# A minibinder against a pneumococcal intron endonuclease

The surface covered by this binder combined β-strands, a helix bearing neighbouring tryptophans, and an arginine-bearing edge. It belonged to a group I intron endonuclease from Streptococcus pneumoniae, possibly a single domain of it.

Target sequence: MLNLSVLDGSQHVRIGLESATAQGFKLHSILEREISSVEFQDYRNVRLTYQELKSIIKNQNPTWKTALSHLNAIYLQTDTKTGKQYVGSAYGKQKLWGRWTEYVETYHGVNKALKELFKKEGASYFEDYFTYMLLEVLPSDNKEIGNTVISRESWWKIALQTREFGYNCN

Starting binder, 78 residues: MSLEEKDKKRALKVVKILKTAPGINYEAVYVTLQIVLRKLGITKKEFSDPKIIFATFGSENTPENAKKLAEKAEKVLQ

The predicted pose of the binder on its target:
């Protein structure tokens, strides 16, 4: 096991027993929270870059897939270059996993303002600058889930002012 | 209203949410506050250092921790 004092930027050679890919993954993980610990009740620690989300989706990571396939949620995207944010929701048959898969595949999730951003800046803009977090998890047994989602999404748009300072058009 | 006044008002609204709203993801709301503080030129380490933020929310995402950070930000916004 590597000595953490070796990771202070001066002892690359001892880490070199691992591949360059392994070094890249470890350095990336050191700068962020442990993503593998995300459970249903730990949704507050979900904070993913586009590349991390893409990796989770494409590799069908089983812990993440199980968790996100059962979540009705209000989520938050942040454009870290401009500080603009987008409030969205996921519920119904696809849940959060299905909705976030759409962002991995299309970048813009078919949202008007994000489609315009994609046309202007291209895929690399999302790959370089977008992050994904959860604001609120909604009960899965709520027969009025559609109405609840509308209400909570609007509350968050008002609270975080994403209509004026972000990408929410409505 | 000037851009600085709009950003101060935005920041104070988020501060109020952090101090008063129960049962929410306080770290996510704090990201919004960080964005606005940076726009206002408030770059003190206690508000912007990811290591301090992760230590605060990563082990305990609680209303008490959120309130403490919000109160510090409120003082700087005055």
């Amino acid at each position: 096991m590597l000595n953490l004092s070796v990771l202070d930027g001066s002892q690359h050679v001892r880490i070199g027993l691992e591949s360059a890919t392994a070094q890249g993954f470890k350095l990336h993980s050191i700068l962020e929270r442990e993503i593998s610990s995300v459970e249903f009740q730990d949704y507050r620690n979900v904070r993913l870059t586009y590349q991390e989300l893409k990796s989770i989706i494409k590799n069908q990571n089983p812990t993440w897939k199980t968790a996100l396939s059962h979540l009705n949620a209000i989520y938050l995207q942040t454009d870290t270059k401009t500080g603009k944010q987008y409030v969205g929701s996921a519920y119904g048959k696809q849940k959060l996993w299905g909705r976030w898969t759409e962002y991995v595949e299309t970048y813009h999730g078919v949202n008007k303002a994000l489609k315009e951003l994609f046309k202007k800046e291209g895929a690399s803009y999302f790959e370089d600058y977008f992050t994904y977090m959860l604001l609120e998890v909604l009960p899965s047994d709520n027969k009025e889930i559609g109405n609840t989602v509308i209400s909570r999404e609007s509350w968050w748009k008002i609270a975080l002012q994403t209509r004026e300072f972000g990408y929410n058009c409505n | 209203m000037s851009l600085e006044e709009k950003d101060k008002k935005r920041a104070l609204k988020v501060v109020k949410i952090l101090k008063t709203a129960p049962g929410i993801n306080y770290e996510a709301v704090y990201v919004t506050l960080q964005i606005v503080l940076r726009k206002l030129g408030i770059t003190k380490k206690e508000f912007s250092d990811p290591k301090i933020i992760f230590a605060t929310f990563g082990s305990e995402n609680t209303p008490e921790n959120a309130k403490k950070l919000a109160e510090k930000a409120e003082k700087v916004l005055q």

All structures and binding outcomes here came from computer prediction, not experiment. Each candidate carried several binder mutations and was compared with the parent, the best design up to that point.

## The loop and the central helix

The first candidate combined Gly23→Met, Asn25→Glu and Ile35→Leu, and ranked far worse. The binder shifted, and Met23 reached the target's Trp155 and Trp156, but Leu35 made only glancing contact. Asn25 had hydrogen-bonded to the backbone of target Leu134 and Leu135; Glu25 kept neither bond, perhaps a costly loss.

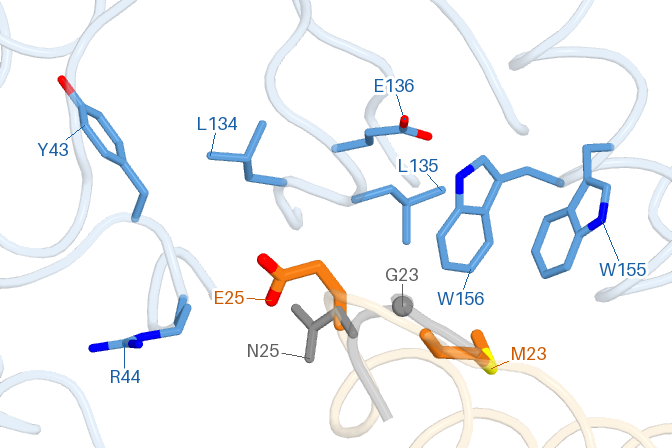
Asn25→Glu and Gly23→Met near target Leu134, Leu135 and Trp156, with old side chains gray (overlaid on the new pose), new ones orange and target residues blue. Throughout, dashed lines are the polar contacts of just the one model drawn; the text follows the consensus of the predictions, so the two can differ.

With Ala28→Glu and Phe57→Glu, predicted affinity fell sharply and no reliable pose emerged. Phe57 had only grazed the target, whereas Ala28 had rested against target Met133, a greasy spot that probably suited a carboxylate poorly.

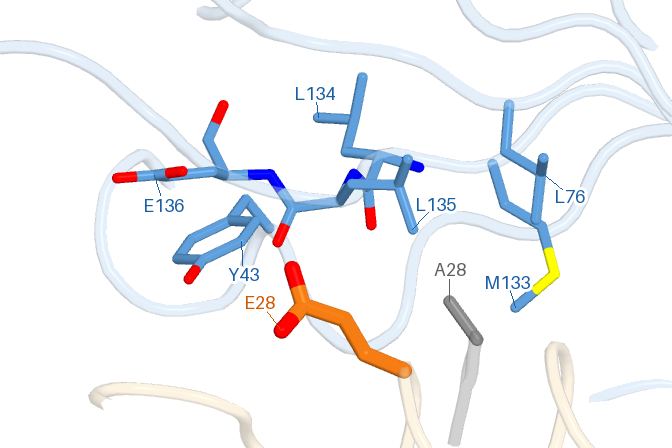
Ala28→Glu, overlaid on the earlier pose, beside target Met133 and Leu135.

Arg10→Met with Ile24→Tyr was predicted to destabilize the complex greatly, leaving its geometry uncertain. Arg10 had lain against the target's Gln161 and Phe165, and Ile24 against its Trp156. Methionine removed a charge, while tyrosine may have crowded the tryptophan.

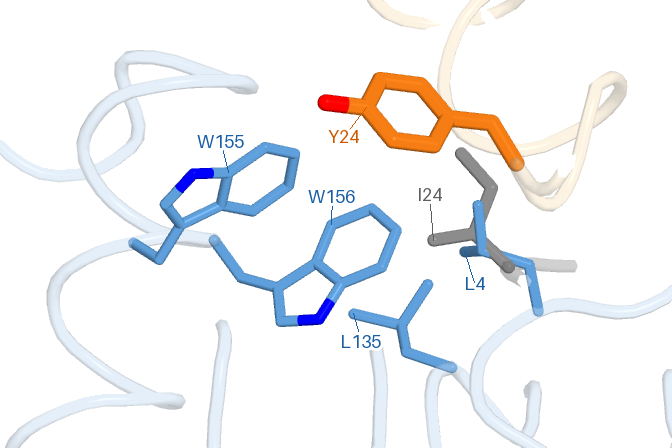
Ile24→Tyr near target Trp155 and Trp156.

Arg10→Leu and Ile24→Val also ranked far worse, again without a dependable pose. Neither a larger nor a smaller residue at 24 had helped, but both candidates also lost Arg10, so either position could have been responsible.

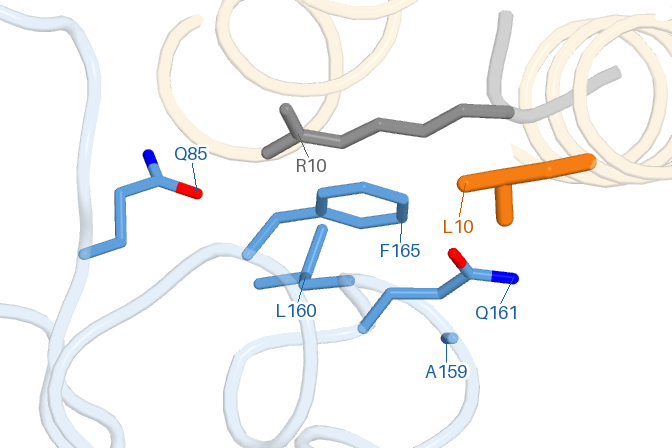
Arg10→Leu near target Gln161 and Phe165.

The aromatic set Ile35→Tyr, Phe54→Tyr and Gly58→Phe was expected to hurt considerably. Tyr35 leaned on target Thr78, Thr80 and Gly83, giving up isoleucine's contact with Gln85. Tyr54 lost phenylalanine's packing against target Arg47, and Phe58 added little. The binder's Asn25 also lost its backbone bond to target Leu135.

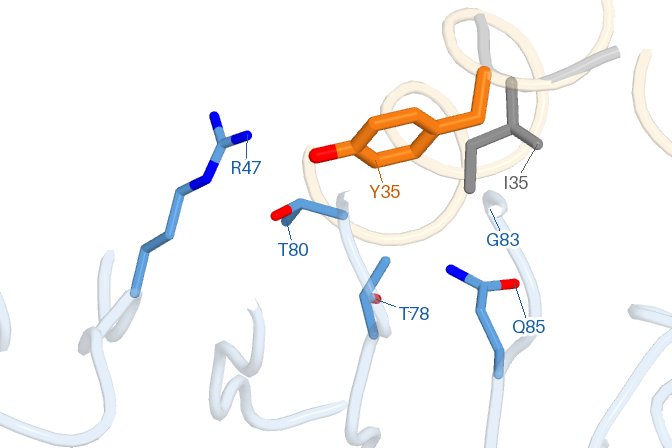
Ile35→Tyr among target Thr78, Thr80, Gly83 and Gln85.

Asn25→Gln, Glu27→Val and Gly58→His ranked worse. In a shifted pose, the longer Gln25 bonded to the backbone of target Tyr43 instead of the strand. Val27 could not retain glutamate's salt bridge to target Arg47, and His58 found no lasting partner.

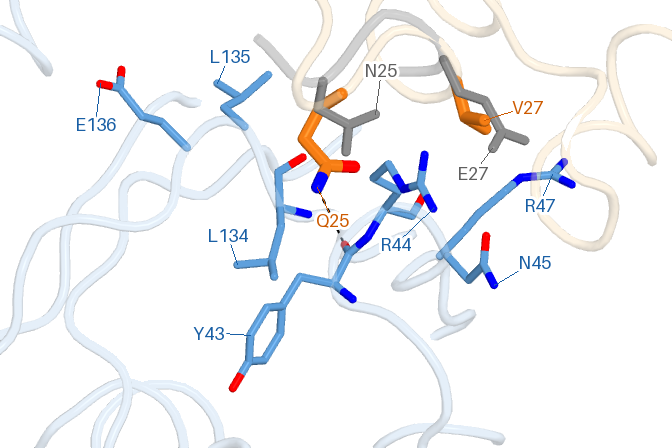
Asn25→Gln and Glu27→Val near target Tyr43, Arg47 and Leu134.

Pairing Asn25→Gln with Thr32→Tyr lowered predicted affinity steeply, and the binder could not be placed reliably. Thr32 had hydrogen-bonded to target Gln85 while touching Leu160, a dual role that a bulky ring might struggle to fill.

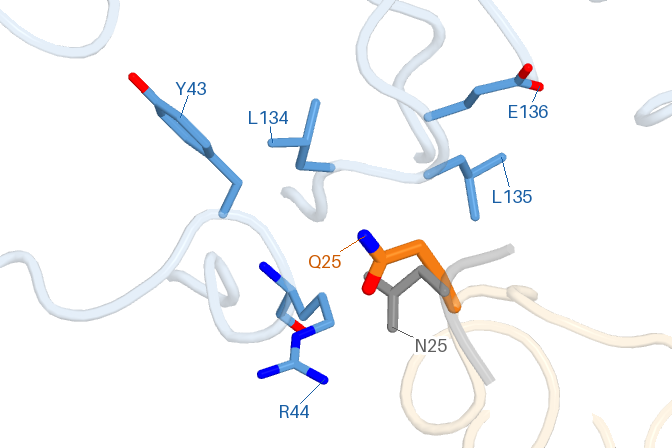
Asn25→Gln near target Arg44, Leu134 and Leu135.

Lys13→Met and Thr32→Ile ranked far worse, with no trustworthy pose. Both removed hydrogen-bonding groups: the amine that had reached the backbone of target Ile158, and the hydroxyl that had met target Gln85.

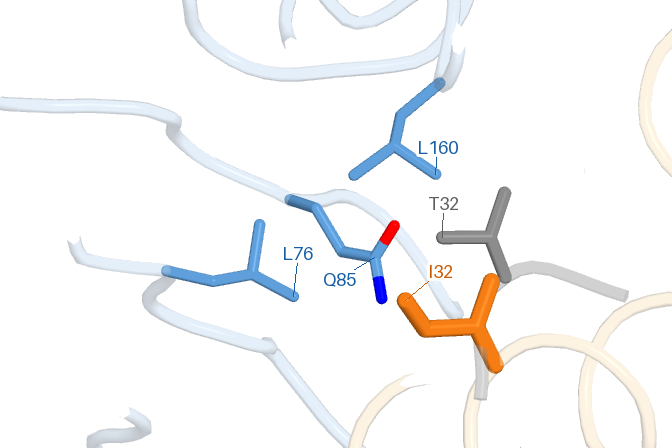
Thr32→Ile beside target Gln85 and Leu160.

Ile24→Gln, Thr32→Leu and Phe54→Asp were predicted to destabilize the complex severely, and its arrangement was unresolved. Polar groups replaced the hydrophobic ones facing target Trp156 and Arg47, while position 32 again lost its hydroxyl.

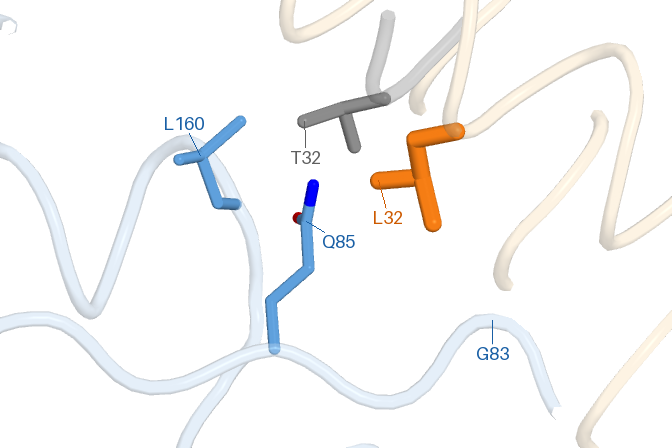
Thr32→Leu beside target Gln85 and Leu160.

Next came Ile17→Val, Ala28→Val and Thr32→Ile, which ranked far worse and gave no credible pose. Ile17 had touched target Ala159, and valine at 28 added bulk against target Met133. Every Thr32 replacement had fared badly, suggesting that its small size and hydroxyl mattered, although none was tested alone.

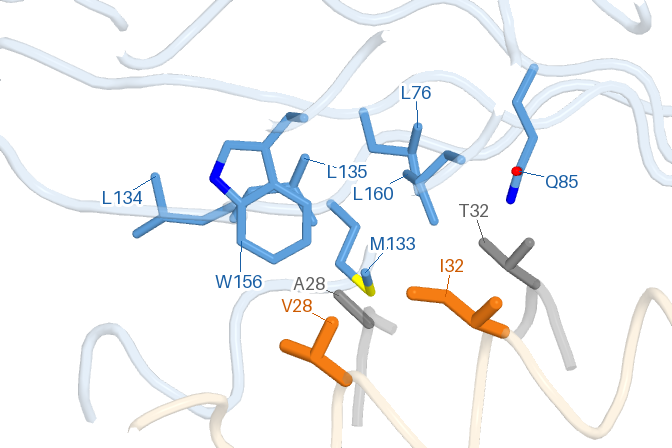
Ala28→Val and Thr32→Ile near target Met133, Gln85 and Leu160.

For Lys13→Glu with Ile35→Lys, predicted affinity dropped heavily and no pose was convincing. Glutamate could not donate lysine's hydrogen bond to the backbone of target Ile158, and Lys35 put a charge where isoleucine had covered target Gly83 and Gln85.

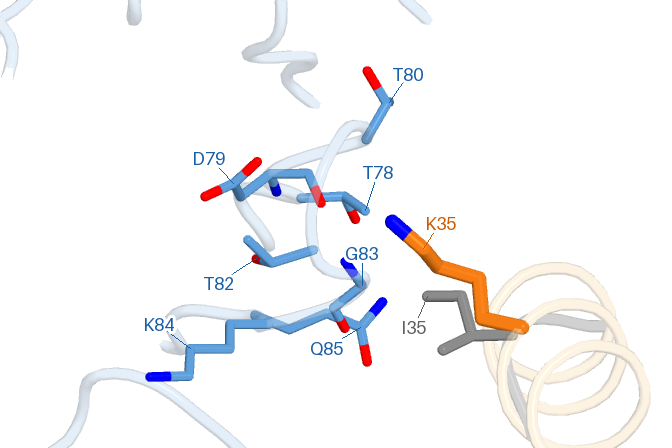
Ile35→Lys, overlaid on the earlier pose, near target Gly83 and Gln85.

Gly23→Trp, Asn25→Gln and Ile35→Ser were expected to hurt badly, with the binder's placement left in doubt. Tryptophan may have strained a loop suited to flexible glycine, glutamine lengthened the residue bonded to the target's strand, and serine offered little packing surface.

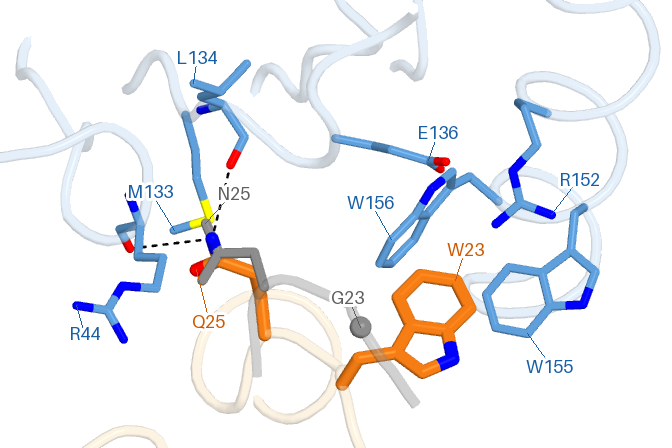
Asn25→Gln and Gly23→Trp near target Leu134, Trp155 and Trp156.

## The tryptophan helix and the flanking contacts

The candidate with Ile17→Val, Ala21→Val and Lys44→Asn ranked better and became the parent. The pose shifted, and Val21 packed against target Trp155, where alanine had made no stable contact. Val17 only brushed the target's Trp155 and Ala159, and binder position 44 stayed clear of the interface. Covering the indole ring plausibly helped, though no candidate isolated that mutation.

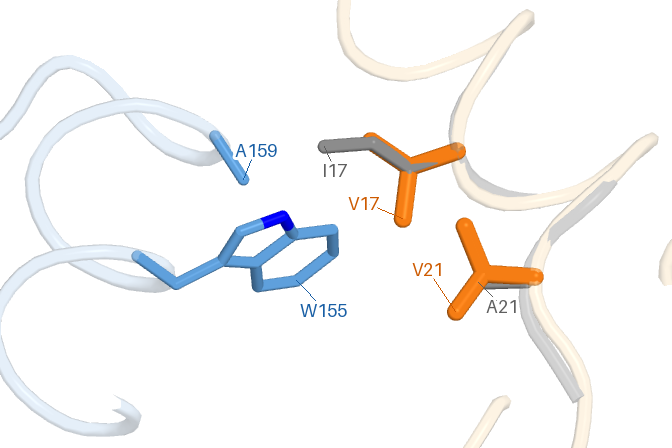
Ile17→Val and Ala21→Val near target Trp155 and Ala159, with the old binder overlaid on the new pose.

On this parent, Val31→Ala, Phe57→Ser and Ser59→Val lowered predicted affinity. Ala31 still touched target Met133, and the other sites remained without steady partners. However, the binder moved, breaking the salt bridge from its Lys6 to target Glu164 and the backbone bond from its Asn25 to target Leu135.

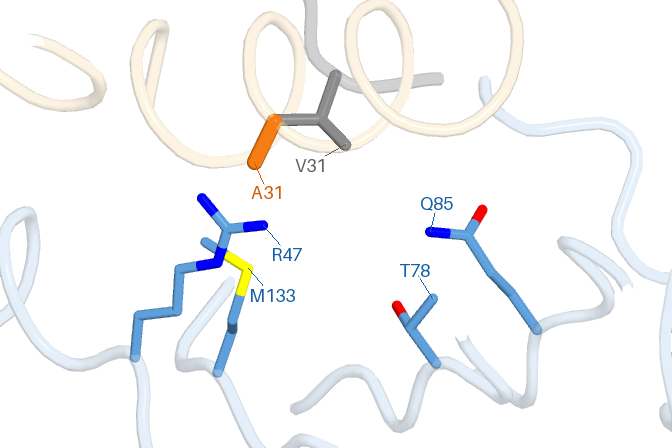
Val31→Ala beside target Met133.

Lys6→Ile, Lys13→Tyr and Asn61→Glu ranked far worse. Ile6 touched target Phe165 but forfeited the Glu164 salt bridge, and Tyr13 traded the bond to target Ile158 for packing against Leu2. As the binder shifted, position 61 left target Arg44 and bonded to the backbone of target Ile15. The new contacts apparently did not compensate.

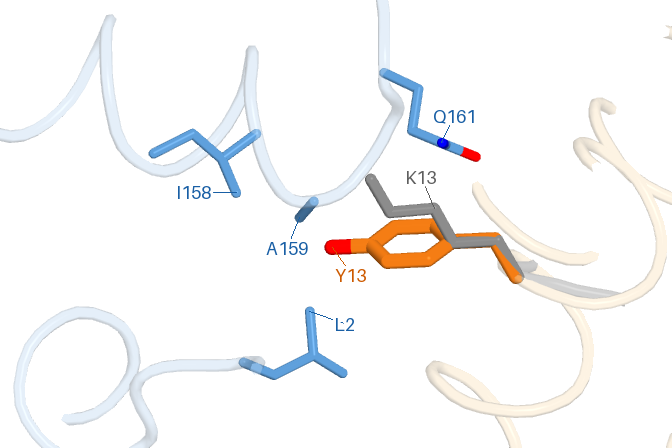
Lys13→Tyr near target Leu2, Ile158 and Gln161, with the old binder overlaid on the new pose.

Asp7→Leu and Ser48→Phe were predicted to stabilize the complex, and both were carried forward into a new parent. Leu7, like aspartate, merely skimmed target Phe165, and Phe48 had no consistent target contact. The pose shifted and the binder's Arg10 lost a backbone bond to target Gln161, so the contacts did not explain the gain.

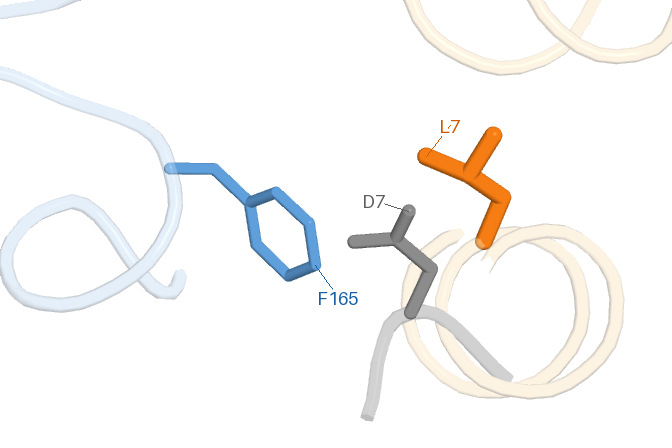
Asp7→Leu near target Phe165.

With Ala28→Leu and Phe48→Leu, predicted affinity fell sharply. Position 48 still lay off the interface, while Leu28 reached beyond target Met133 to Leu135 and Trp156. Its bulk may have levered the binder aside, since the binder's Lys6 lost its salt bridge and Lys13 its hydrogen bond.

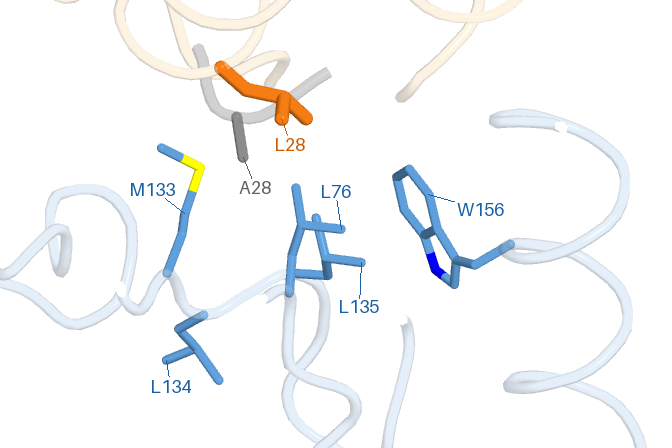
Ala28→Leu among target Met133, Leu135 and Trp156.

Leu3→Ile, Glu27→Gln and Val29→Ile ranked worse. Ile3 remained marginal, and Ile29 kept valine's contact with target Trp156. Gln27 still touched target Arg47 in a shifted pose but could not form the salt bridge, a plausible source of the loss.

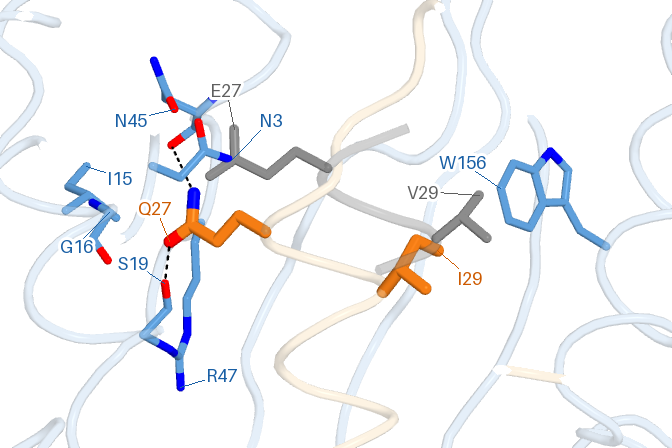
Glu27→Gln and Val29→Ile near target Arg47 and Trp156.

## The whole interface

The best design carried Asp7→Leu, Ile17→Val, Ala21→Val, Lys44→Asn and Ser48→Phe. It ranked far better than the start, with a confidently predicted interface.

Final binder: MSLEEKLKKRALKVVKVLKTVPGINYEAVYVTLQIVLRKLGITNKEFFDPKIIFATFGSENTPENAKKLAEKAEKVLQ

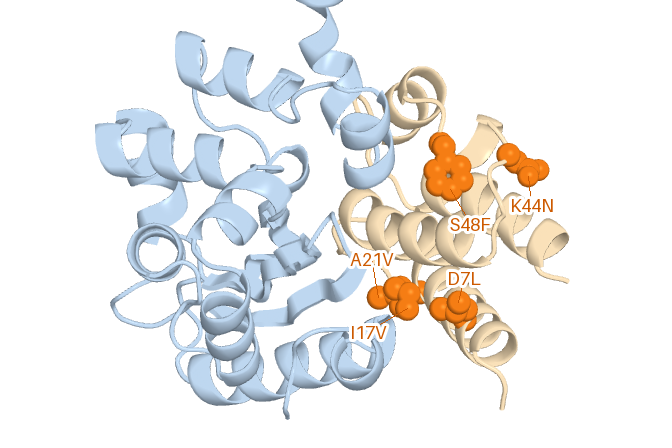
The final complex, with the target pale blue, the binder pale orange and side chains differing from the start as orange spheres.

Because mutations came in groups, the preferences at single positions remained inferences. The predictions favored compact hydrophobic side chains over the target's nonpolar patch: the binder's Val17 and Val21 on target Trp155, Ile24 and Val29 on target Trp156, and Ala28 and Val31 on target Met133. The binder's Ile35 covered target Gly83 and Gln85.

They also favored well-placed polar groups. The binder's Asn25 bonded to the target backbone at Leu134 and Leu135, and its Thr32 to target Gln85. Its Arg10 and Lys13 reached the backbone of target Leu160 and Ile158, respectively. Salt bridges joined binder Lys6 to target Glu164 and binder Glu27 to target Arg47.

The changes to avoid, by these predictions, were enlarging binder positions 28 and 32, lengthening Asn25, and trading salt bridges or hydrogen bonds for extra hydrophobic contact.